Designing a minibinder against a mannose-6-phosphate isomerase domain

The site on this target, a mannose-6-phosphate isomerase type II C-terminal domain-containing protein from Alphaproteobacteria, is a surface of beta strands where hydrophobic side chains lie among histidines and charged groups. A binder has to cover the greasy parts without stranding the polar ones. The starting design, a 79-residue minibinder, lays its first two helices across it. All structures and outcomes here are computer predictions, and none has been measured.

Target sequence: MNIAFAENAFVPDLKQGGKWQTFAWGICKPLTQQDRFKVHHLVLRPGKSLDRESHFHRAEHWIVVSGSARATICGQTHEIFENQSIDIPVGQVHCLENHGKVDLHLIEIQSGTYLGEDDAQQHEDGVAA

Starting binder sequence: LEELFIRFLELFIRRLSSPGAKSPKRREALKAAAALFFKAYIRFEEANGDDDGDSSSFSSIDEDYLQRVLDEALEILAQ

Co-folded model of the target and the binder:
């Protein structure tokens, strides 16, 4: 059964924001996409995490709106609570986890000279940079 | 409303990228303004997602609130 294979057909045209997209870890809504920045509203379910990544051409800024986030950046873990934020410089390996019991609402701002999805380099656990 | 959102984001990103605006006080002010703005925006978004089209009163209040948040953030960023 091919029900799960509609991912390519659901990439929204994001100039004015898009609709919620469902992932294994939660949901994500693109709020805007411009030449030099993208903004997403992420909702990460309790106990879920995003993949460990780094980027060559973009920085990211994570703003916790509700809930709490555990951000691991280059092997250092930071607990980020409501109304706090953290900066992720270009090139640093990072991942986001929700170890709380409620949904994490986070605003992800990507900025840089190239914001293509192929700028994400996936890392397995224990790999730095 | 989306115009205010875009204007805030453009200003926010410009300030984060500026070499001359790297003071700790400015970074804290910028982060506080962003948190306030996005909290209000998410409340507005949640209210509009649940209504059947008769929620204009709440949307108007949140729109005015978002405008004031943007104005305050612009004042912070101007310092």
């Amino acid at each position: 059964m091919n029900i799960a294979f509609a991912e390519n057909a659901f990439v929204p045209d994001l100039k004015q924001g898009g609709k919620w997209q469902t992932f294994a870890w939660g949901i994500c809504k693109p709020l805007t996409q411009q030449d030099r920045f993208k903004v997403h509203h992420l909702v990460l379910r309790p106990g879920k995490s995003l993949d460990r990544e780094s980027h060559f051409h973009r920085a990211e800024h994570w703003i916790v709106v509700s809930g709490s986030a555990r951000a691991t950046i280059c092997g250092q873990t930071h607990e980020i609570f409501e109304n706090q934020s953290i900066d992720i410089p270009v090139g640093q390996v990072h991942c986001l986890e929700n170890h709380g019991k409620v949904d994490l609402h986070l605003i992800e701002i990507q900025s840089g000279t190239y914001l293509g999805e192929d700028d994400a380099q996936q890392h397995e656990d224990g790999v730095a940079a | 409303l989306e115009e205010l959102f875009i204007r805030f984001l453009e200003l926010f990103i410009r300030r984060l990228s500026s070499p001359g605006a790297k003071s700790p006080k400015r970074r804290e002010a910028l982060k506080a303004a962003a948190a306030l703005f996005f909290k209000a925006y998410i409340r507005f978004e949640e209210a509009n997602g649940d209504d059947d089209g008769d929620s204009s009163s709440f949307s108007s209040i949140d729109e005015d609130y978002l405008q004031r948040v943007l104005d305050e953030a612009l004042e912070i960023l101007a310092q």

Each mutant is made from, and compared with, the best design so far, called the template.

The first mutant changes binder Leu9 to Tyr in helix 1, where the leucine rests on the target's Phe37 and Val39. The predicted effect is neutral, and the template stays. Tyrosine keeps only the Phe37 contact, so a larger ring appears to add nothing here.

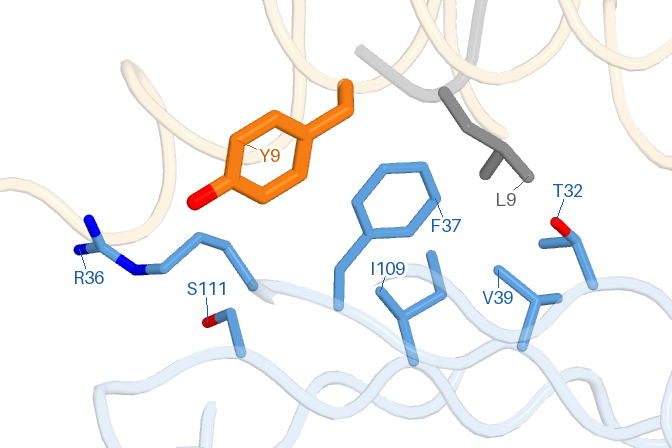
Leu9 to Tyr near the target's Phe37 and Val39, with the old side chain gray, the new one orange and target residues blue. In every panel, a dashed line is a polar contact in that particular model; the text goes by what most predictions agree on, which may be fewer bonds.

In helix 2, binder Ala34 to Tyr is paired with Glu46 to His. The alanine grazes the target's Ile63, and the glutamate has no lasting contact. The calculation disfavors the pair and cannot place the binder reliably. Tyrosine may be too bulky for the alanine's space, though the histidine could also be responsible.

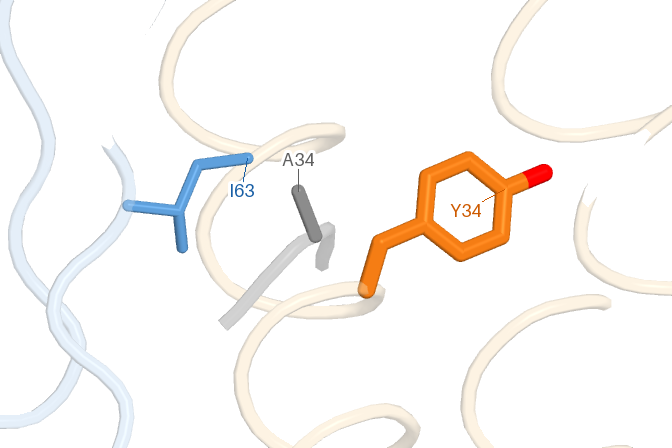
Ala34 to Tyr beside the target's Ile63.

Binder Glu2 to Asp comes with Lys39 to Phe. Glu2 makes no regular contact, while Lys39 lies against the target's Val65, forms a salt bridge with its Glu82 and hydrogen-bonds to its Asn83. This mutant is expected to be a weaker binder. No dependable pose emerges; phenylalanine would put a rigid, nonpolar ring beside two polar groups, which is one possible cause.

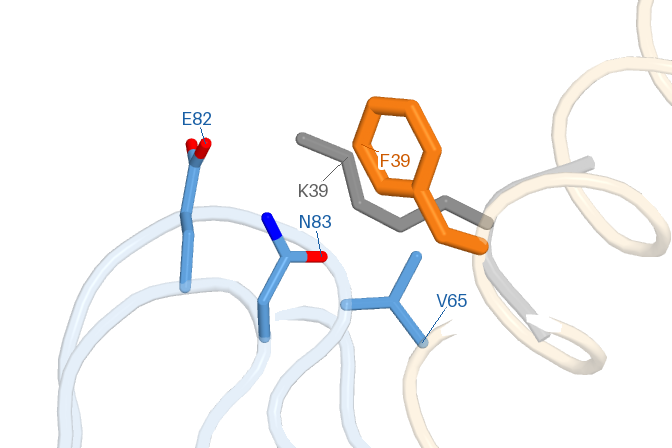
Lys39 to Phe near the target's Val65, Glu82 and Asn83.

The next mutant combines binder Glu2 to Met, Glu10 to Leu, Tyr41 to Arg and Glu45 to Leu. Glu2 is free, Glu10 and Tyr41 touch the target's Phe37 and Leu31 respectively, and Glu45 pairs with its Lys29. The predicted effect is negative, and the pose is uncertain. Losing a salt bridge or putting charge against a leucine could each hurt, but the replacements cannot be separated.

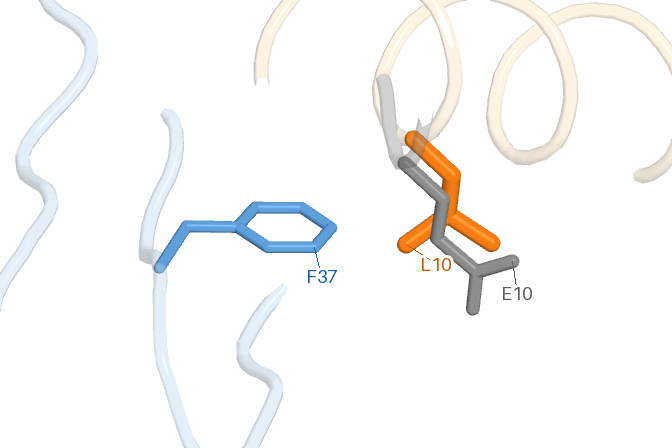
Glu10 to Leu beside the target's Phe37.

Binder Asp71 to Arg reverses a charge in helix 4, at a position with no sustained target contact. The calculation favors it, making this the new template. Arginine finds no partner on the target either, so the contacts do not explain the gain.

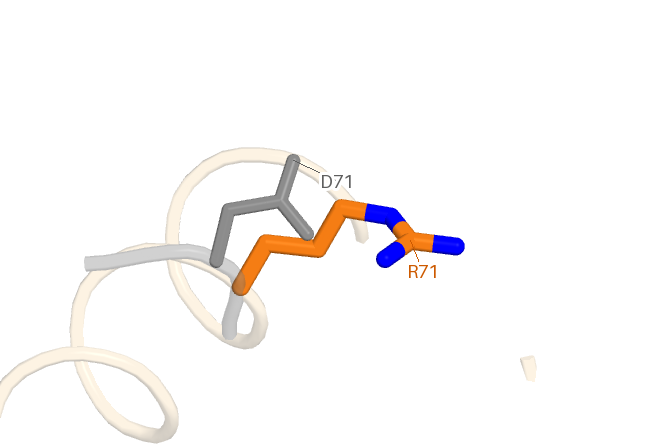
Asp71 to Arg, with no target residue close enough to draw.

Binder Leu9 to Arg is tried with Glu63 to Asp. The leucine sits on the target's Phe37 and Val39, and the glutamate, in helix 4, only brushes its Lys15. A much weaker binder is expected, with no trustworthy pose. The likelier cause is arginine's charge, which is costly to bury in a hydrophobic patch, although it is not tested alone.

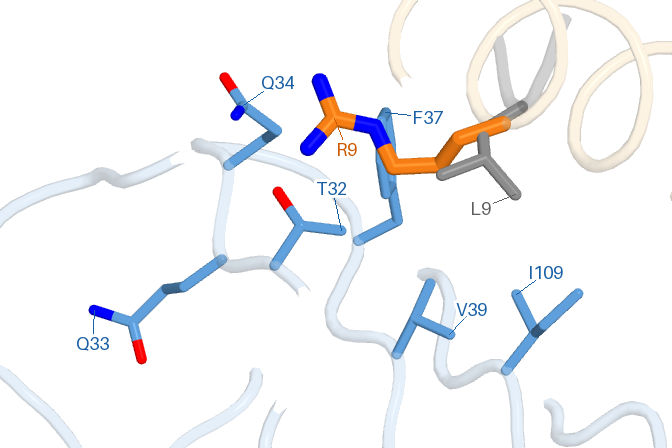
Leu9 to Arg, laid onto the earlier design's pose, near the target's Phe37, Val39 and Ile109.

Binder Phe12 to Tyr adds a hydroxyl to a helix 1 ring that lies on the target's Ile63 and Ile109. The predicted effect is positive, and the template takes Tyr12. The ring keeps both isoleucines and now also touches and hydrogen-bonds to the target's His61, while binder Arg27 loses its salt bridge to target Asp87. Tyrosine probably suits this boundary because it serves both the nonpolar surface and the polar neighbor.

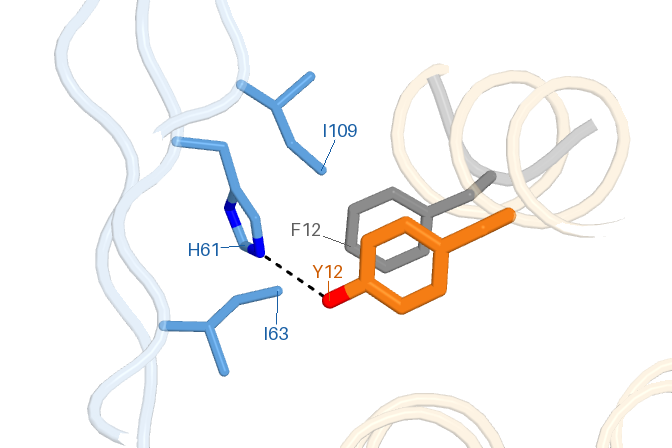
Phe12 to Tyr among the target's His61, Ile63 and Ile109.

Binder Glu10 to Asp is combined with Glu45 to Ala. Glu10 leans on the target's Phe37; Glu45 has a salt bridge to its Lys29 and a hydrogen bond to its His41. The pair is disfavored by the calculation. Asp10 trades Phe37 for a salt bridge with target Arg36, Ala45 holds nothing, and Tyr12 slips off target Ile63. The new ion pair apparently does not repay these losses.

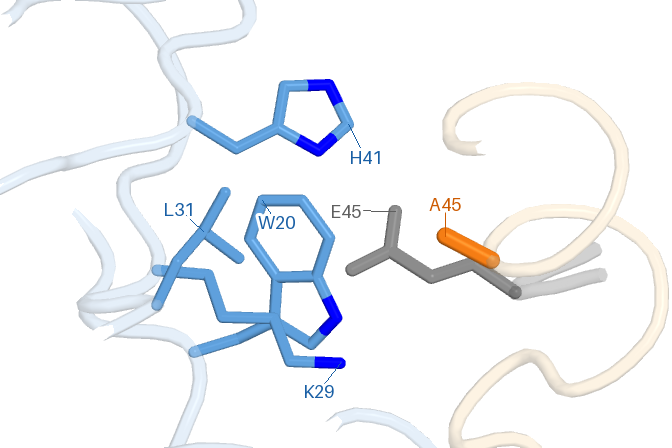
Glu45 to Ala near the target's Lys29 and His41.

Another mutant changes binder Leu1 to Met and Ile42 to Val. Leu1 touches the target's Leu14, and Ile42, in helix 2, covers its His41, Val65 and His105. It is expected to be a stronger binder, and both replacements carry forward. Met1 has no stable contact and Val42 keeps only Val65, but binder Tyr41 now reaches target His41. The smaller valine may make room for that ring, though its share of the gain is unknown.

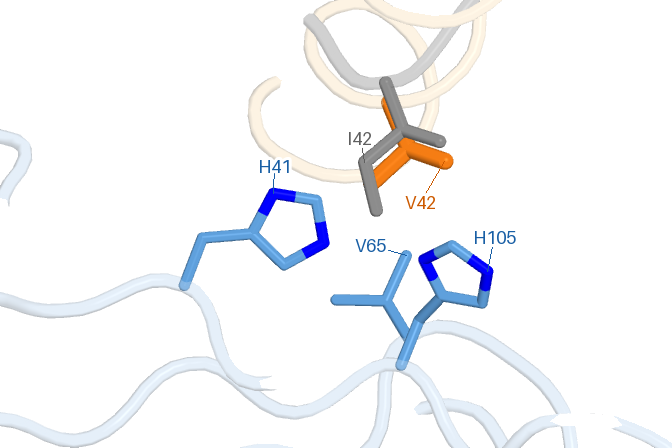
Ile42 to Val near the target's His41, Val65 and His105.

Binder Glu2 to Tyr accompanies Asp52 to Asn. In this template Glu2, at the start of helix 1, touches the target's Lys15, while Asp52 is in a loop without target contacts. The calculation favors the mutant, which becomes the template. The binder shifts, and Tyr2 settles against the target's Val11, Pro12 and Thr32, hydrogen-bonding to its Thr32 and Gln34. Asn52 stays unengaged, so the tyrosine is the more plausible contributor.

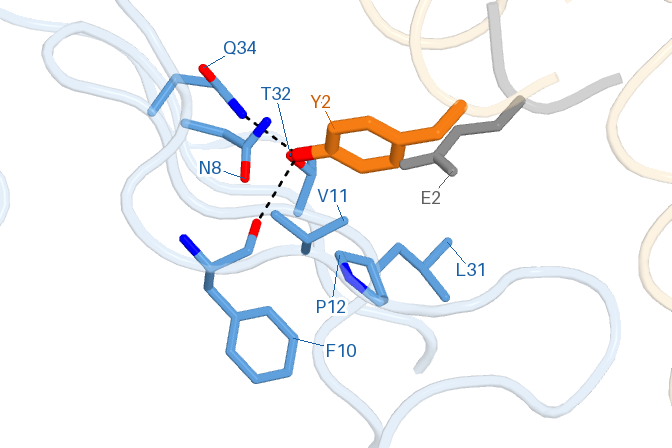
Glu2 to Tyr near the target's Val11, Pro12, Thr32 and Gln34.

Binder Leu9 to Thr, Ser17 to Arg, Lys31 to Arg and Lys39 to Gly are made together. Leu9 contacts the target's Phe37 and Val39, Ser17 is free, Lys31 touches target Asn83, and Lys39 pairs with target Glu82. The predicted effect is positive, and all four enter the template. In a shifted pose, Thr9 keeps Phe37 and Arg17 hydrogen-bonds to target Ser111, while Arg31 and Gly39 make only glancing contact. Binder Phe5 picks up target Val39, and binder Tyr41 gains a hydrogen bond to target His41. The helices may sit better overall, but no single replacement can take the credit.

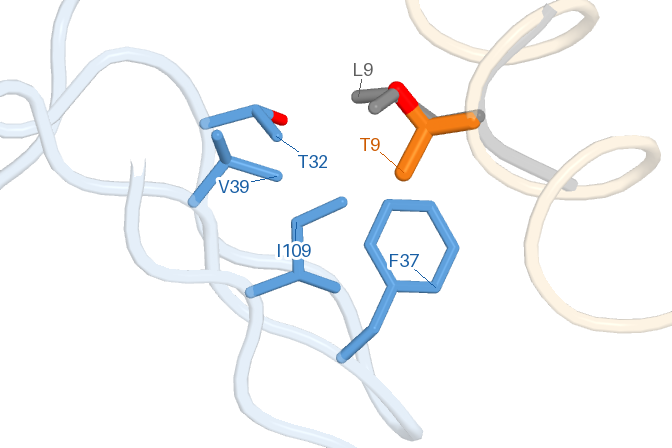
Leu9 to Thr near the target's Phe37 and Val39.

Binder Glu10 to Arg reverses the charge of a side chain resting on the target's Phe37. This is strongly disfavored by the calculation. Arginine still touches Phe37, but the binder moves and its Tyr41 loses target His41. Repulsion from the target's nearby Arg36, which paired with Asp10 earlier, is a possible reason.

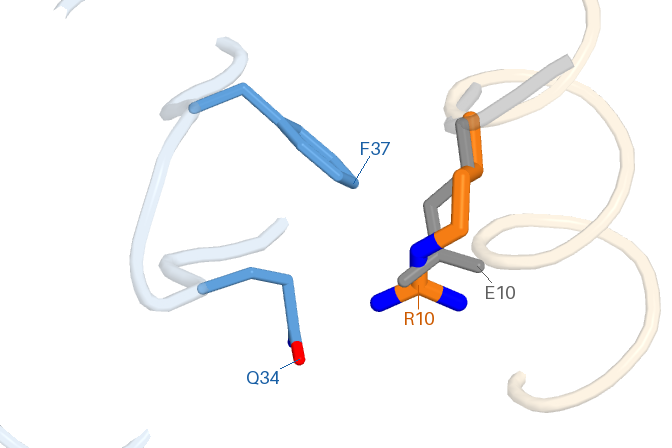
Glu10 to Arg beside the target's Gln34 and Phe37.

Binder Tyr2 to Leu is coupled with Gly49 to Asp. Tyr2 lies on the target's Thr32 and hydrogen-bonds to it and to Gln34; Gly49 is a loop residue with no target partner. The mutant is expected to be a far weaker binder. As the pose changes, Leu2 moves to target Gln16, Asp49 hydrogen-bonds to target Trp20, and binder Tyr41 leaves target His41. The new bond seemingly cannot offset those lost.

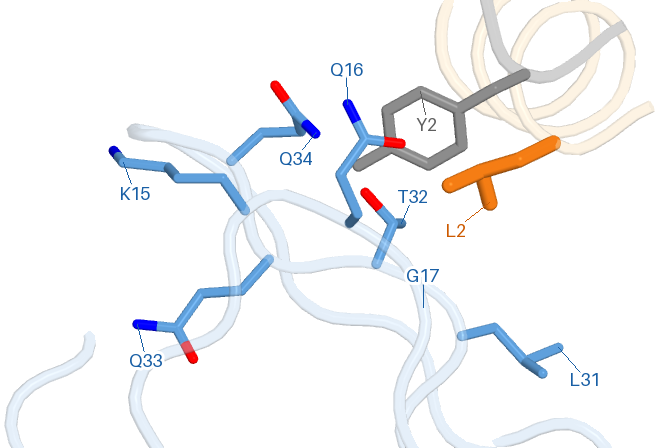
Tyr2 to Leu near the target's Gln16, Thr32 and Gln34.

Binder Glu45 to Asp is joined by Ile61 to Leu in a loop, and by Arg71 to Asp and Ile76 to Val in helix 4. Only Glu45 engages the target, through its Lys29. The predicted effect is strongly negative. Asp45 keeps the salt bridge, but the binder shifts and Tyr12 loses the target's His61 and Ile63. The shorter acid might pull the binder out of place, though this mutant also undoes the favored Arg71.

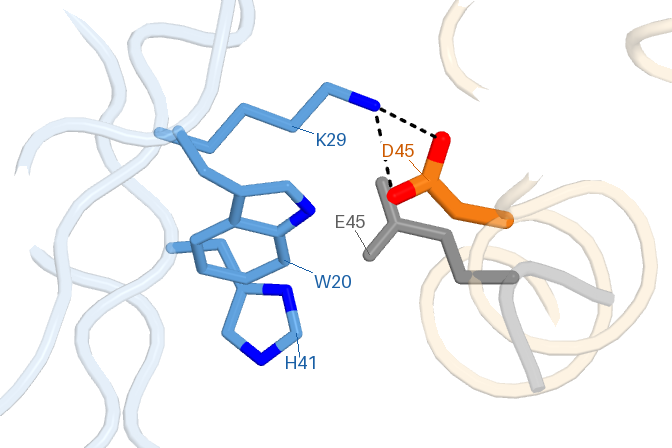
Glu45 to Asp near the target's Trp20, Lys29 and His41.

Binder Gly53 to Pro, in a loop, comes with Phe58 to Leu in helix 3. Neither original residue holds on to the target. The calculation disfavors the combination. The new residues make no contact either, yet the pose moves and Tyr12 again loses the target's His61 and Ile63. The effect may pass through the binder's own fold.

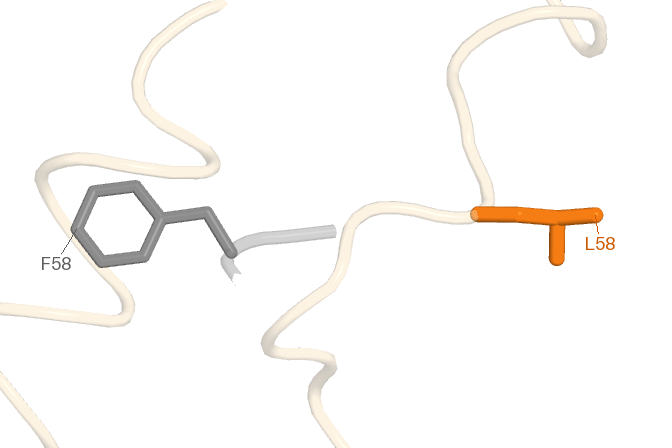
Phe58 to Leu, with the old binder laid onto the new pose and no target residue close enough to draw.

Binder Tyr2 to Leu is now made alone, replacing the ring that bonds to the target's Thr32 and Gln34. A much weaker binder is expected. Leu2 touches target Leu14 instead, and in the altered pose binder Phe5 loses target Val39 and binder Tyr41 loses target His41. This replacement is thus enough for a large loss without Asp49, probably because leucine cannot supply tyrosine's hydrogen bonds.

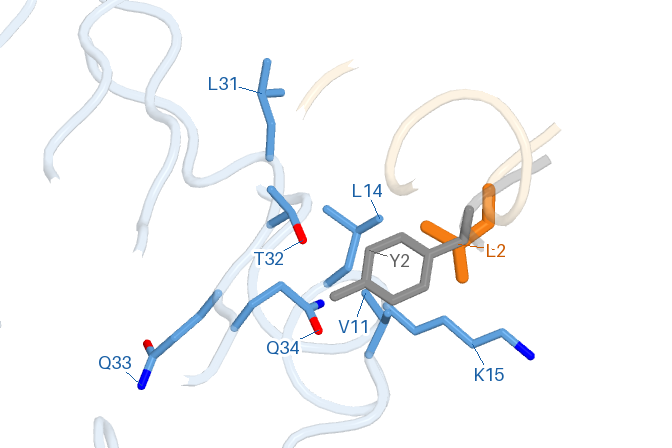
Tyr2 to Leu near the target's Leu14, Thr32 and Gln34.

Binder Gly53 to Pro is also made alone, at a loop position that does not engage the target. Its predicted effect is negative. Proline gains no contact, while binder Tyr41 exchanges the target's His41 for its Leu14. Proline may deny the loop a backbone shape that glycine allows.

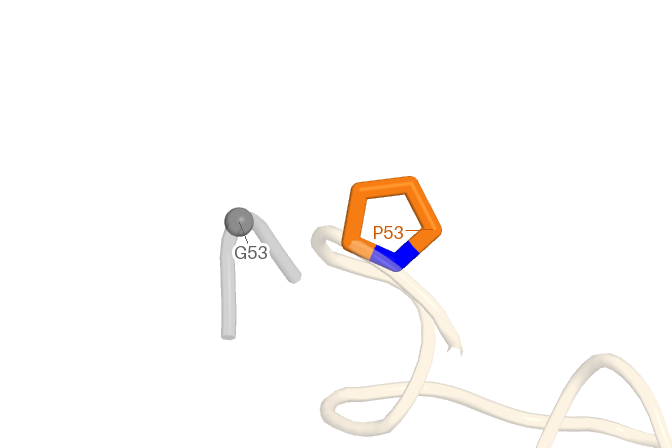
Gly53 to Pro, with the old binder laid onto the new pose and no target residue close enough to draw.

Binder Asp54 to Val alters the neighboring loop residue, which likewise has no persistent contact. The calculation disfavors it heavily. Valine gains no partner, the binder shifts, and its Tyr41 parts from target His41. The contacts offer no direct cause, though a branched, hydrophobic residue may fit this polar loop poorly.

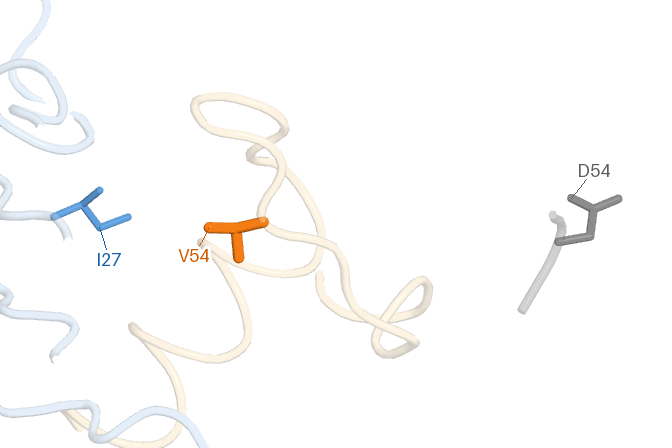
Asp54 to Val, with the old binder laid onto the new pose, near the target's Ile27.

Binder Tyr2 to Ala trims the side chain that meets the target's Thr32 and Gln34 to a methyl group. The mutant is expected to be a weaker binder. Ala2 holds nothing, the pose changes, and binder Tyr41 again loses target His41. Both alanine and leucine lack the ring and hydroxyl, and alanine's smaller penalty suggests that hydrophobic bulk alone is no substitute.

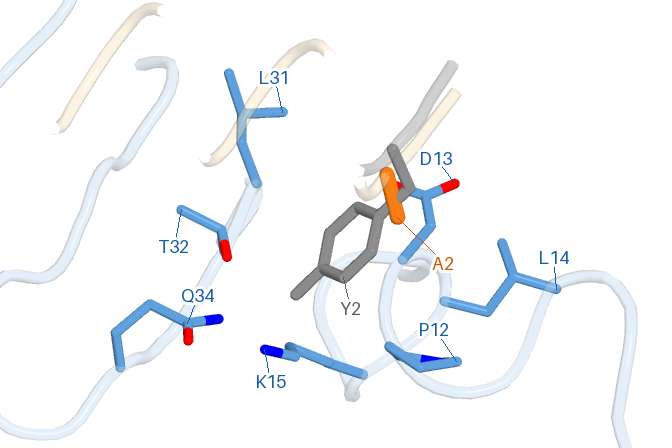
Tyr2 to Ala near the target's Thr32 and Gln34.

The best design overall is the template carrying Met1, Tyr2, Thr9, Tyr12, Arg17, Arg31, Gly39, Val42, Asn52 and Arg71. It is expected to be a far stronger binder than the starting design, and its interface is modelled with confidence.

Final binder sequence: MYELFIRFTELYIRRLRSPGAKSPKRREALRAAAALFFGAYVRFEEANGDDNGDSSSFSSIDEDYLQRVLREALEILAQ

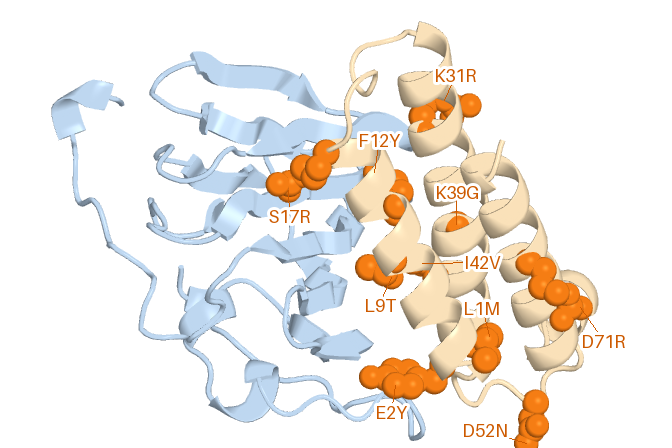
The whole final complex, with the target pale blue, the binder pale orange and side chains that differ from the start as orange spheres.

The predictions favor a hydrophobic center bordered by tyrosines. Binder Phe5, Ile13 and Phe38 together cover the target's Leu31, Phe37, Val39, Ile63, Ile107 and Ile109. Around them, binder Tyr2 hydrogen-bonds to target Thr32 and Gln34, Tyr12 to target His61, and Tyr41 to target His41. Single replacements support the first two tyrosines; the evidence for the third is indirect, since its bond disappears in many disfavored mutants. The favored designs also keep glutamate at binder position 10, on target Phe37, and at 45, opposite target Lys29. Binder Thr9, Arg17 and Val42 fit the best pose, but each arrived with other replacements.

The calculation argues against leucine or alanine at binder position 2, arginine at 10, proline at 53 and valine at 54, the last two despite making no target contact. Less certainly, it argues against arginine at 9, large rings at 34 and 39, and shortening or removing the acid at 45.